The binder covers a mostly helical surface of an archaeal NadR/Ttd14 AAA domain-containing protein, where charged side chains lie beside exposed aromatic and aliphatic ones. All structures and binding effects described here come from computation, not from experiment.

Target sequence: MKKYVITGGPSSGKSTLLRALEKKGFAVIEESAKEVIFLEKQRGVNEPWLEETFVDFQTKIVELQLKKEAEIPSDTDIVFIDRGVPDVLAYFKHRKFEPSQKLLECVKNRKYEKVFLLEQLPVHKKADYRVEDEQEAKRISQLIKQSYQSLGYDLISVPPLGVRKRVEFVLKNM

Starting binder, a 79-residue minibinder: MVSSEEEKERIKRFIKRHLSDEGVLEIVESMGMRELLFFYRMFRRLRSGASGSSEDEREAARLFAESLRLYERYRAGRR

Folding the sequences together gives this model.
């Protein structure tokens, strides 16, 4: 089984690319953050990403991601993963929290075939566009890159292309 | 295969039927299809476990809409 990470900062076009790969018949593991948010809401916990619960929230994301990766059918040849476990280090650094030793161990024990980092897309009309948001997205993207590089991964940058060309790029560089 | 626009319109009609919430309709329009379909699938699980009463369907629709809002706030605050 070969596991390929698709990652990038906010608004990098990751969701569109993953949908296109899934339509081509590839297995895709969904981003765990949205599922944790849904599960916590059902338990009566709102906004688990806030400062008081940030560490617990990220820990639950990693735990769910590890479970989902372990449950991939053994006959699966190729799987694309919507953010790898090392992405968590970028968010710890961005929010200025320290990951626990246990969390660092989880991150180090991951093995991905390759990591595709989606470059930020050109800015288009947004109802509430802000220069600070674009700068923050680029900063998060750099922190993601640094997190994977610190673990010895060689990242492949995916240019800001249309989704069809991005699919071709990913498939060519697997 | 149902187009992304057809799926969005079905979800918007469902929301209008159960909730008077224009803000959520705007979220549905702007949200990426993978995120929207994820939350819609989770909502369908709630419906399949419900008693089938109109109150249970309204509660499931409310939870769906609240989950969309929470995720949008999460994305905005994560930057």
């Amino acid at each position: 089984m070969k596991k390929y990470v698709i990652t990038g900062g906010p608004s990098s076009g990751k969701s569109t690319l993953l949908r296109a790969l899934e339509k081509k018949g590839f297995a895709v593991i969904e981003e765990s953050a949205k599922e944790v948010i849904f599960l916590e809401k059902q338990r009566g916990v709102n906004e688990p990403w806030l400062e008081e619960t940030f560490v617990d929230f990220q820990t639950k994301i990693v735990e769910l991601q590890l479970k989902k990766e372990a449950e991939i059918p053994s006959d699966t040849d190729i799987v694309f993963i919507d953010r790898g476990v090392p992405d968590v280090l970028a968010y710890f650094k961005h929010r200025k929290f320290e990951p626990s030793q246990k969390l660092l161990e989880c991150v180090k024990n991951r093995k991905y075939e390759k990591v595709f980092l989606l470059e930020q897309l050109p800015v288009h009309k947004k109802a509430d566009y802000r220069v600070e948001d674009e700068q923050e997205a680029k900063r998060i993207s750099q922190l993601i890159k640094q997190s994977y590089q610190s673990l010895g991964y060689d990242l492949i940058s995916v240019p800001p292309l249309g989704v069809r060309k991005r699919v071709e790029f990913v498939l060519k560089n697997m | 295969m149902v187009s992304s626009e057809e799926e969005k319109e079905r979800i918007k009609r469902f929301i209008k039927r159960h909730l008077s919430d224009e803000g959520v309709l705007e979220i549905v329009e702007s949200m990426g299809m993978r995120e929207l379909l994820f939350f819609y699938r989770m909502f369908r699980r709630l419906r399949s476990g419900a008693s089938g009463s109109s109150e249970d369907e309204r509660e499931a629709a409310r939870l769906f809409a609240e989950s969309l809002r929470l995720y949008e706030r999460y994305r905005a605050g994560r930057r």

The binder meets this surface mainly through its third and fourth helices. Each step mutates the parent sequence, meaning the best design up to that point, and is compared with it.

## Step 1: positions 34, 66 and 78

R34K+E66Y+R78Y is predicted to diminish binding. All three positions form salt bridges in the parent: binder Arg34 with target Glu22 and Glu30, binder Glu66 with target Lys41, and binder Arg78 with target Glu31. Tyrosine cannot replace a charge, and lysine offers fewer hydrogen bonds than arginine. The variant has no reliable pose, so these remain possible causes only.

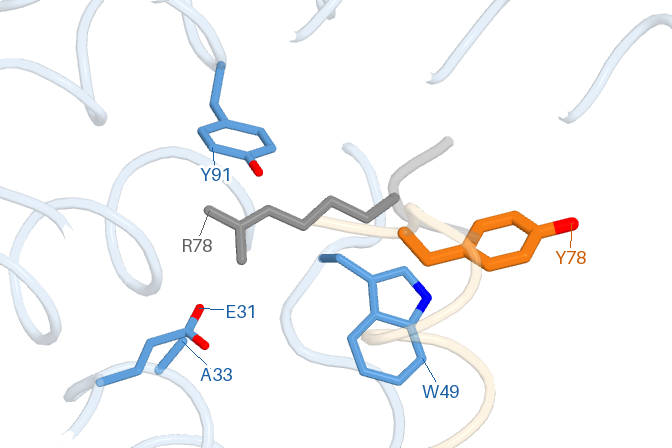
R78Y near target Glu31, Trp49 and Tyr91, with the old side chain gray, the new one orange and target residues blue. These views use one predicted model apiece and draw its polar contacts as dashes; the text counts only contacts that most of the models share.

## Step 2: positions 67 and 78

S67N+R78K comes out behind in the prediction. On the fourth helix, binder Ser67 only grazes target Phe38, while binder Arg78 rests against target Tyr91. Asparagine puts a larger polar group by an aromatic ring, and lysine gives up arginine's flat guanidinium. Without a dependable model of the complex, neither can be singled out.

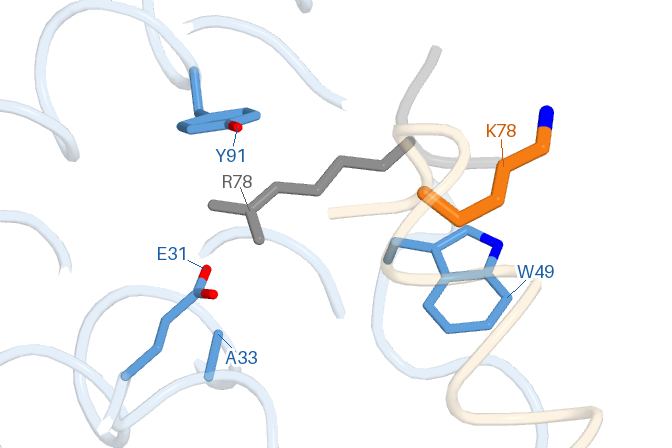
R78K with target Glu31, Ala33, Trp49 and Tyr91.

## Step 3: positions 35, 42 and 66

E35M+M42F+E66K gives a predicted loss. In the parent, binder Glu35 hydrogen-bonds to target Ser15, and binder Met42 leans on target Phe38. The variant cannot be placed with confidence, but one plausible cost is that binder Lys66 would face target Lys41, turning attraction into repulsion.

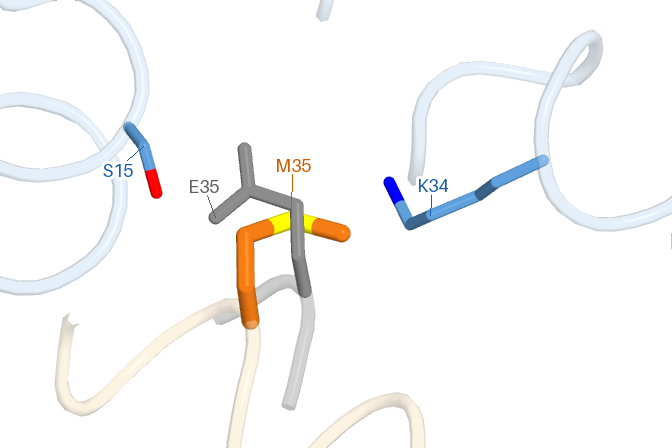
E35M near target Ser15 and Lys34, with the variant overlaid on the earlier design's pose.

## Step 4: positions 38 and 70

With F38Y+L70I, the design falls behind in the prediction. Binder Phe38 lies against target Lys34 and Glu35, and binder Leu70 against target Lys41 and Trp49. An added hydroxyl or a branch nearer the backbone could disturb these fits, though no clear pose emerges to show it. The starting design remains the parent sequence.

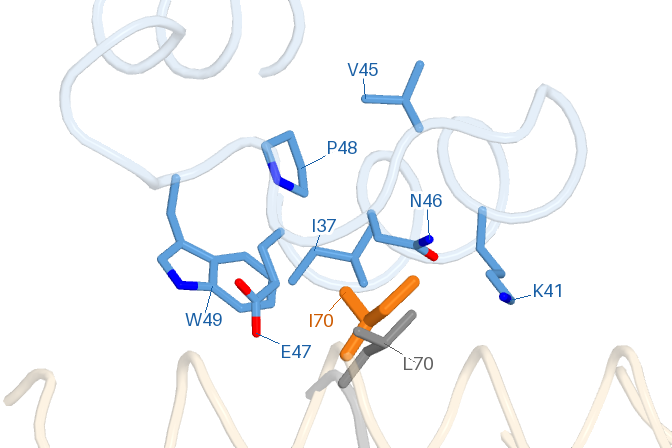
L70I among target Ile37, Lys41, Asn46 and Trp49, with the variant overlaid on the earlier design's pose.

## Step 5: positions 35 and 77

E35D+G77W is predicted to boost binding. Binder Gly77, late in the fourth helix, has no lasting target contact, whereas tryptophan there reaches target Trp49, Phe54 and Arg95. Its broad ring suits both aromatic neighbors and an arginine side chain. On the third helix, binder Asp35 trades the hydrogen bond to target Ser15 for a salt bridge with target Lys34, and binder Leu70 also gains contact with target Ile37 and Glu47. Either mutation could drive the gain, and both enter the parent sequence.

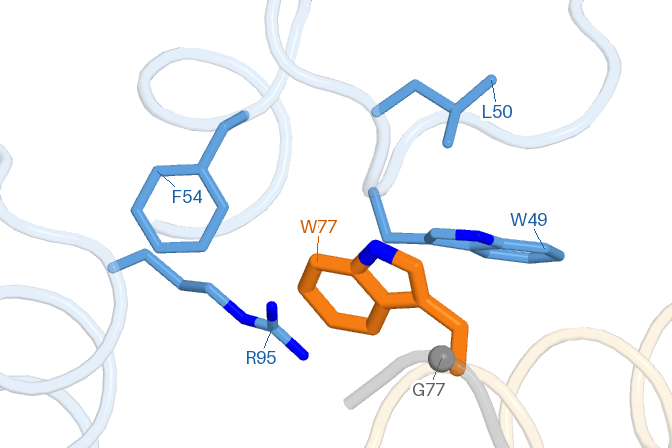
G77W with target Trp49, Leu50, Phe54 and Arg95.

## Step 6: positions 39 and 70

F39L+L70F brings a large predicted loss. Binder Phe39 touches target Lys34 and Phe38, and leucine would cover less of them. Binder Leu70 is already surrounded by target Ile37, Lys41, Glu47 and Trp49, so a rigid ring may crowd the site. Both readings are tentative because the variant lacks a trustworthy pose.

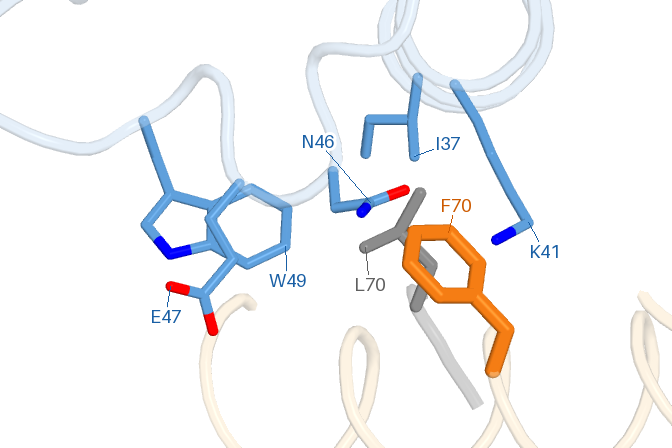
L70F among target Ile37, Lys41, Asn46, Glu47 and Trp49.

## Step 7: positions 63, 67 and 78

L63F+S67L+R78Q comes out ahead in the prediction. Binder Leu63 makes no persistent contact, but phenylalanine extends to target Phe38, Lys41 and Gln42. A turn along the helix, binder Leu67 offers the same target Phe38 a greasier partner than serine does.

At binder position 78, glutamine gives up the salt bridge to target Glu31, avoids the nearby positive charge of target Arg83 and hydrogen-bonds to target Tyr91. Elsewhere, binder Phe39 loses contact with target Phe38. Better nonpolar coverage and less repulsion may both contribute, and all three mutations are carried forward.

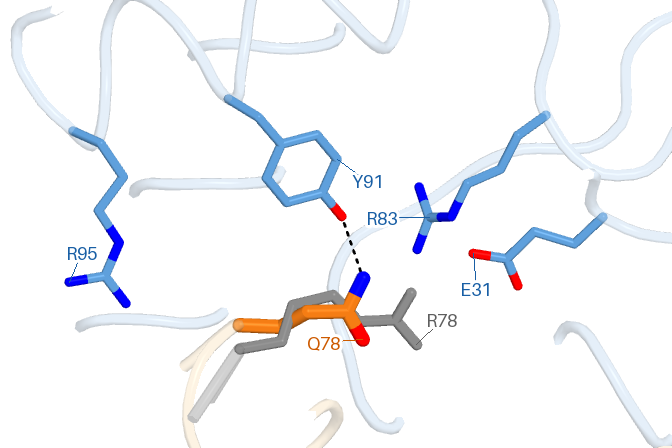
R78Q with target Glu31, Arg83, Tyr91 and Arg95.

## Step 8: positions 33 and 70

M33E+L70S yields a predicted gain. On the third helix, binder Glu33 keeps methionine's contact with target Arg19 and adds salt bridges to both Arg19 and Lys23 of the target. Binder Ser70 gives up leucine's packing against target Ile37, Lys41, Asn46 and Trp49, and instead hydrogen-bonds to the backbone of that Asn46. Binder Leu67 now reaches target Ile37, perhaps making up part of the difference. The two mutations cannot be credited separately, and both join the parent sequence.

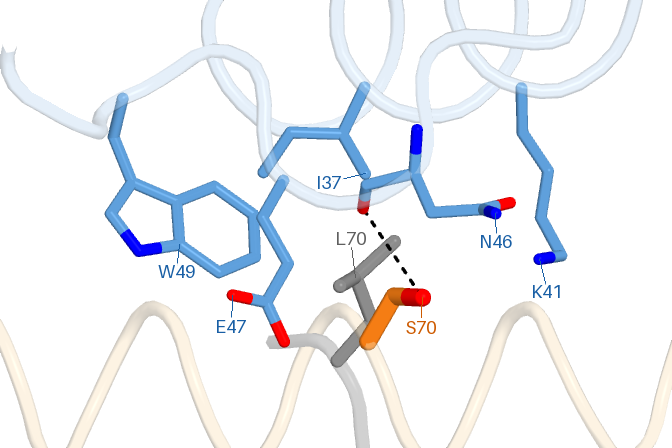
L70S with target Ile37, Lys41, Asn46, Glu47 and Trp49.

## Step 9: positions 17 and 71

The prediction puts R17E+Y71F behind the parent. Binder position 17, on the first helix, has no stable target contact with either charge. Binder Phe71 keeps tyrosine's contact with target Lys34 and adds target Ile37, while binder Arg34 stops packing against target Glu30. These small shifts do not clearly explain the result.

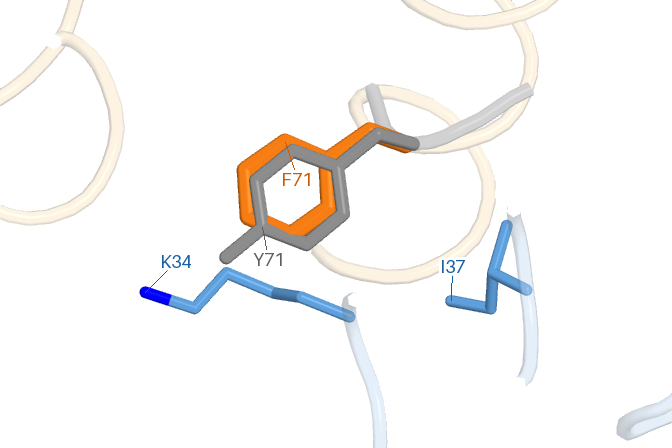
Y71F beside target Lys34 and Ile37.

## Step 10: positions 42 and 75

M42K+R75D is predicted to diminish binding. Binder Lys42 retains methionine's contact with target Phe38 and adds a salt bridge to target Glu35. Binder position 75 goes from no regular contact to brushing target Pro10. However, binder Glu33 loses its bridge to target Lys23, binder Leu67 leaves target Ile37, and binder Arg34 comes close to the like-charged target Lys34. These costs may outweigh the new ion pair.

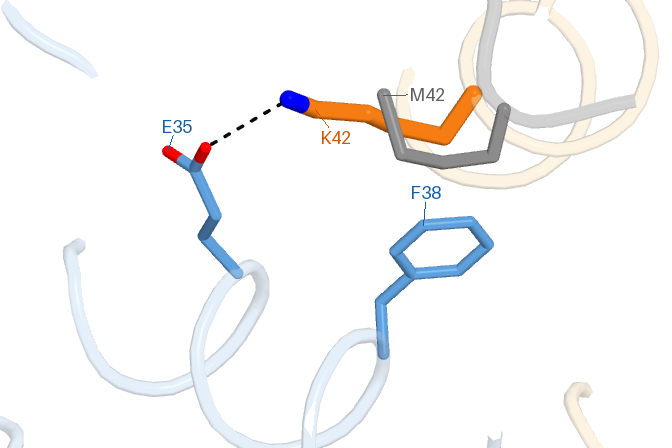
M42K beside target Glu35 and Phe38.

## Step 11: positions 74 and 79

A predicted loss follows from Y74W+R79S. Binder Trp74 touches the same target residues as tyrosine: Ala33, Ile37, Trp49 and Phe57. The larger ring therefore finds no new partner. At the binder's tip, position 79 only skims target Asp133 and Glu136 either way. Removing a positive charge near those acids might matter, but the contacts leave the cause open.

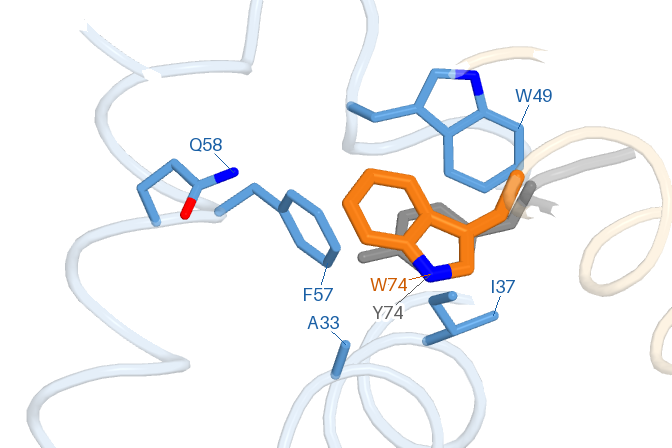
Y74W among target Ala33, Ile37, Trp49, Phe57 and Gln58.

## Step 12: positions 33 and 73

E33L+R73G comes out behind in the prediction. Binder Leu33 still lies against target Arg19 but cannot pair with its charge or that of target Lys23. Binder Gly73 loses arginine's salt bridge to target Glu47 and most of its contact with target Trp49, and glycine may also loosen the helix. Binder Glu7 picks up a bridge to target Arg19, apparently too little compensation.

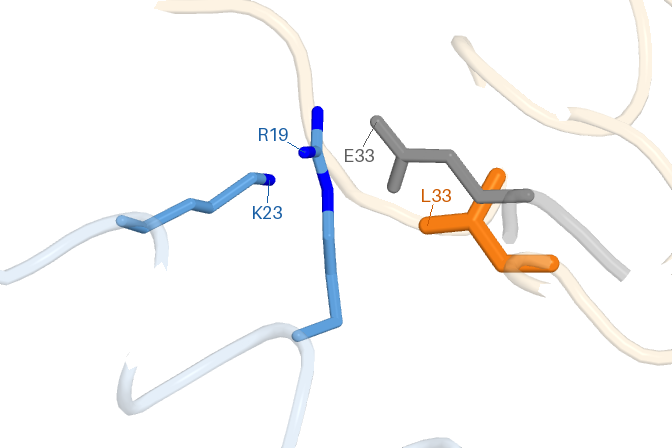
E33L near target Arg19 and Lys23.

## Step 13: positions 39 and 71

F39H+Y71R is predicted to diminish binding sharply. In the parent, binder Tyr71 rests on target Lys34, and binder Phe39 just reaches it. Arginine would bring positive charge to that lysine, and histidine would make its other neighbor more polar. No credible pose is available to check either idea.

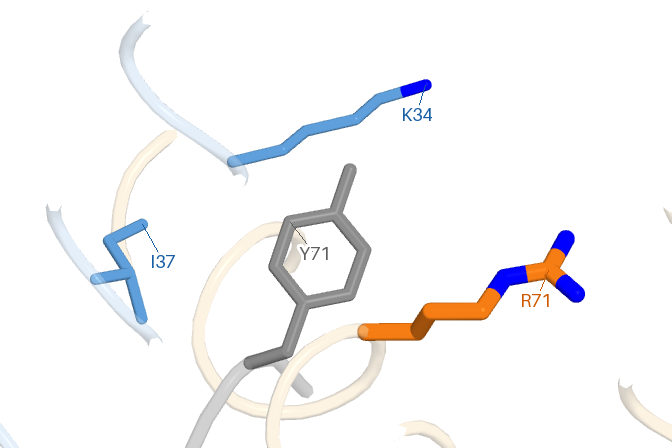
Y71R near target Lys34 and Ile37.

## Step 14: positions 63, 67 and 71

F63I+L67Y+Y71S falls far behind in the prediction. These binder positions form a stripe along the fourth helix that covers target Lys34, Ile37, Phe38, Lys41 and Gln42. Shrinking both ends while enlarging the middle probably spoils the fit, although the variant's placement is too uncertain to say how.

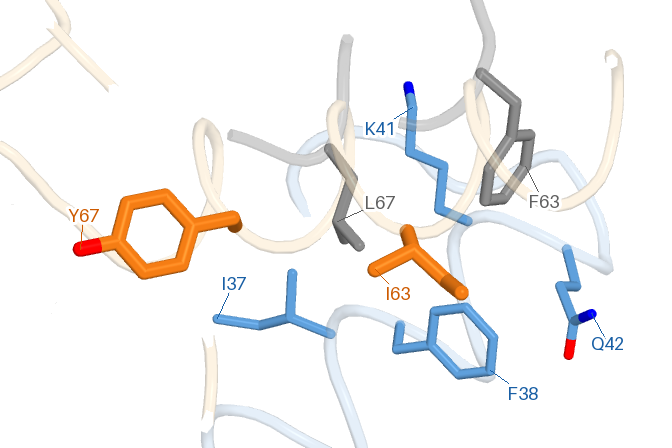
L67Y and F63I near target Ile37, Phe38, Lys41 and Gln42, with the variant overlaid on the earlier design's pose.

## Step 15: positions 34 and 45

For R34K+R45Q, the predicted loss is large. Binder Lys34 keeps the salt bridges to target Glu22 and Glu30, but loses arginine's bridge to target Asp82 and its packing on target Ser15 and Leu18. Next door, binder Glu33 loses target Lys23. Binder position 45 hardly meets the target before or after, so arginine's reach and broad charged head at position 34 are the likelier explanation, though not an isolated one.

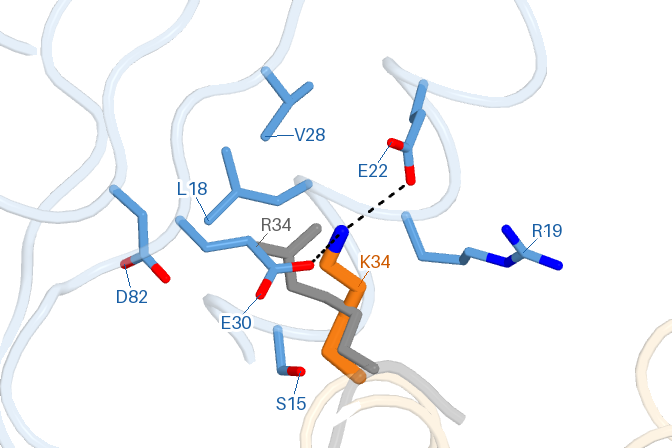
R34K among target Ser15, Leu18, Arg19, Glu22, Glu30 and Asp82.

## Step 16: positions 38, 73 and 79

F38Y+R73I+R79K also gives a large predicted loss. Binder Tyr38 keeps contact with target Lys34 and Glu35 and adds target Glu30. Binder Lys79 shifts from the edge of target Asp133 and Glu136 onto target Pro10. Binder Ile73 still meets target Trp49 but forfeits the salt bridge to target Glu47, as glycine does in step 12. That is the most visible cost, though tyrosine at position 38 also accompanies the loss in step 4.

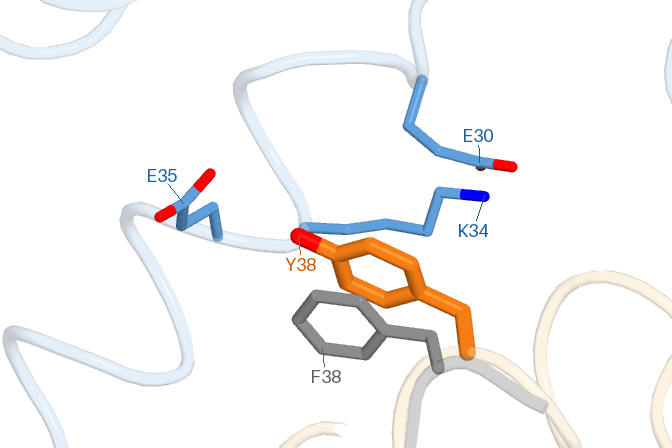
F38Y near target Glu30, Lys34 and Glu35.

## Step 17: positions 66 and 70

E66Y+S70T lands far behind in the prediction. Tyrosine removes binder Glu66's ability to pair with target Lys41. Threonine keeps a hydroxyl at binder position 70, but its extra methyl might hinder the hydrogen bond to the backbone of target Asn46. With no well-defined pose, the two effects cannot be separated.

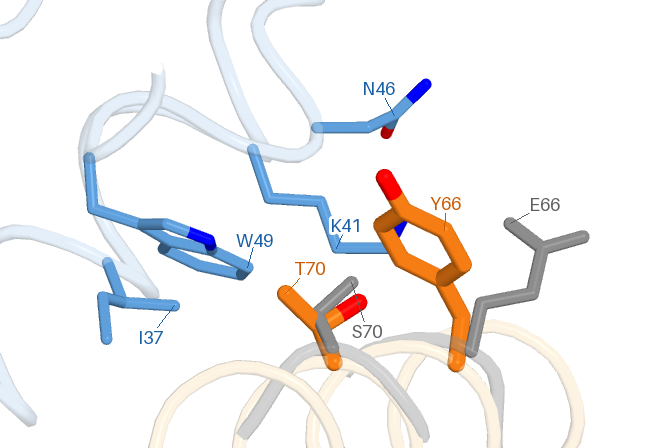
E66Y and S70T near target Ile37, Lys41, Asn46 and Trp49, with the variant overlaid on the earlier design's pose.

## What this target wants

The best design is the one from step 8, carrying M33E+E35D+L63F+S67L+L70S+G77W+R78Q. It comes out far ahead of the start in the prediction, with a confidently modelled interface.

Final binder: MVSSEEEKERIKRFIKRHLSDEGVLEIVESMGERDLLFFYRMFRRLRSGASGSSEDEREAARFFAELLRSYERYRAWQR

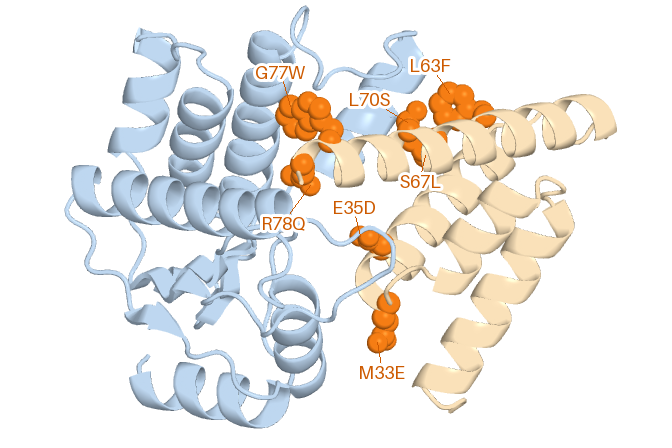
The final complex, with the target pale blue, the binder pale orange and side chains that differ from the start shown as orange spheres.

On the binder's third helix, the predictions favor matched charges: Glu33 for target Arg19 and Lys23, Arg34 for target Glu22, Glu30 and Asp82, and Asp35 for target Lys34, despite its nearness to target Glu30. Binder Phe38 lies against target Lys34 and Glu35, while binder Met42 and Leu46 cover target Phe38.

On the fourth helix, they favor nonpolar and aromatic side chains. Binder Phe63 and Leu67 surround target Phe38, binder Tyr71 rests on target Lys34, and binder Tyr74 and Trp77 cover the aromatic patch around target Trp49. Polar partners complete this face, with binder Glu66 for target Lys41, binder Arg73 for target Glu47, a small binder Ser70 for the backbone of target Asn46, and neutral glutamine at binder position 78.

The predictions argue against lysine at binder position 34, removing the charge at 66 or 73, a ring or beta-branched side chain at 70, and replacing the aromatics at 38, 39 or 71. Each warning rests on combined mutations, so it marks a risk rather than a separately established effect.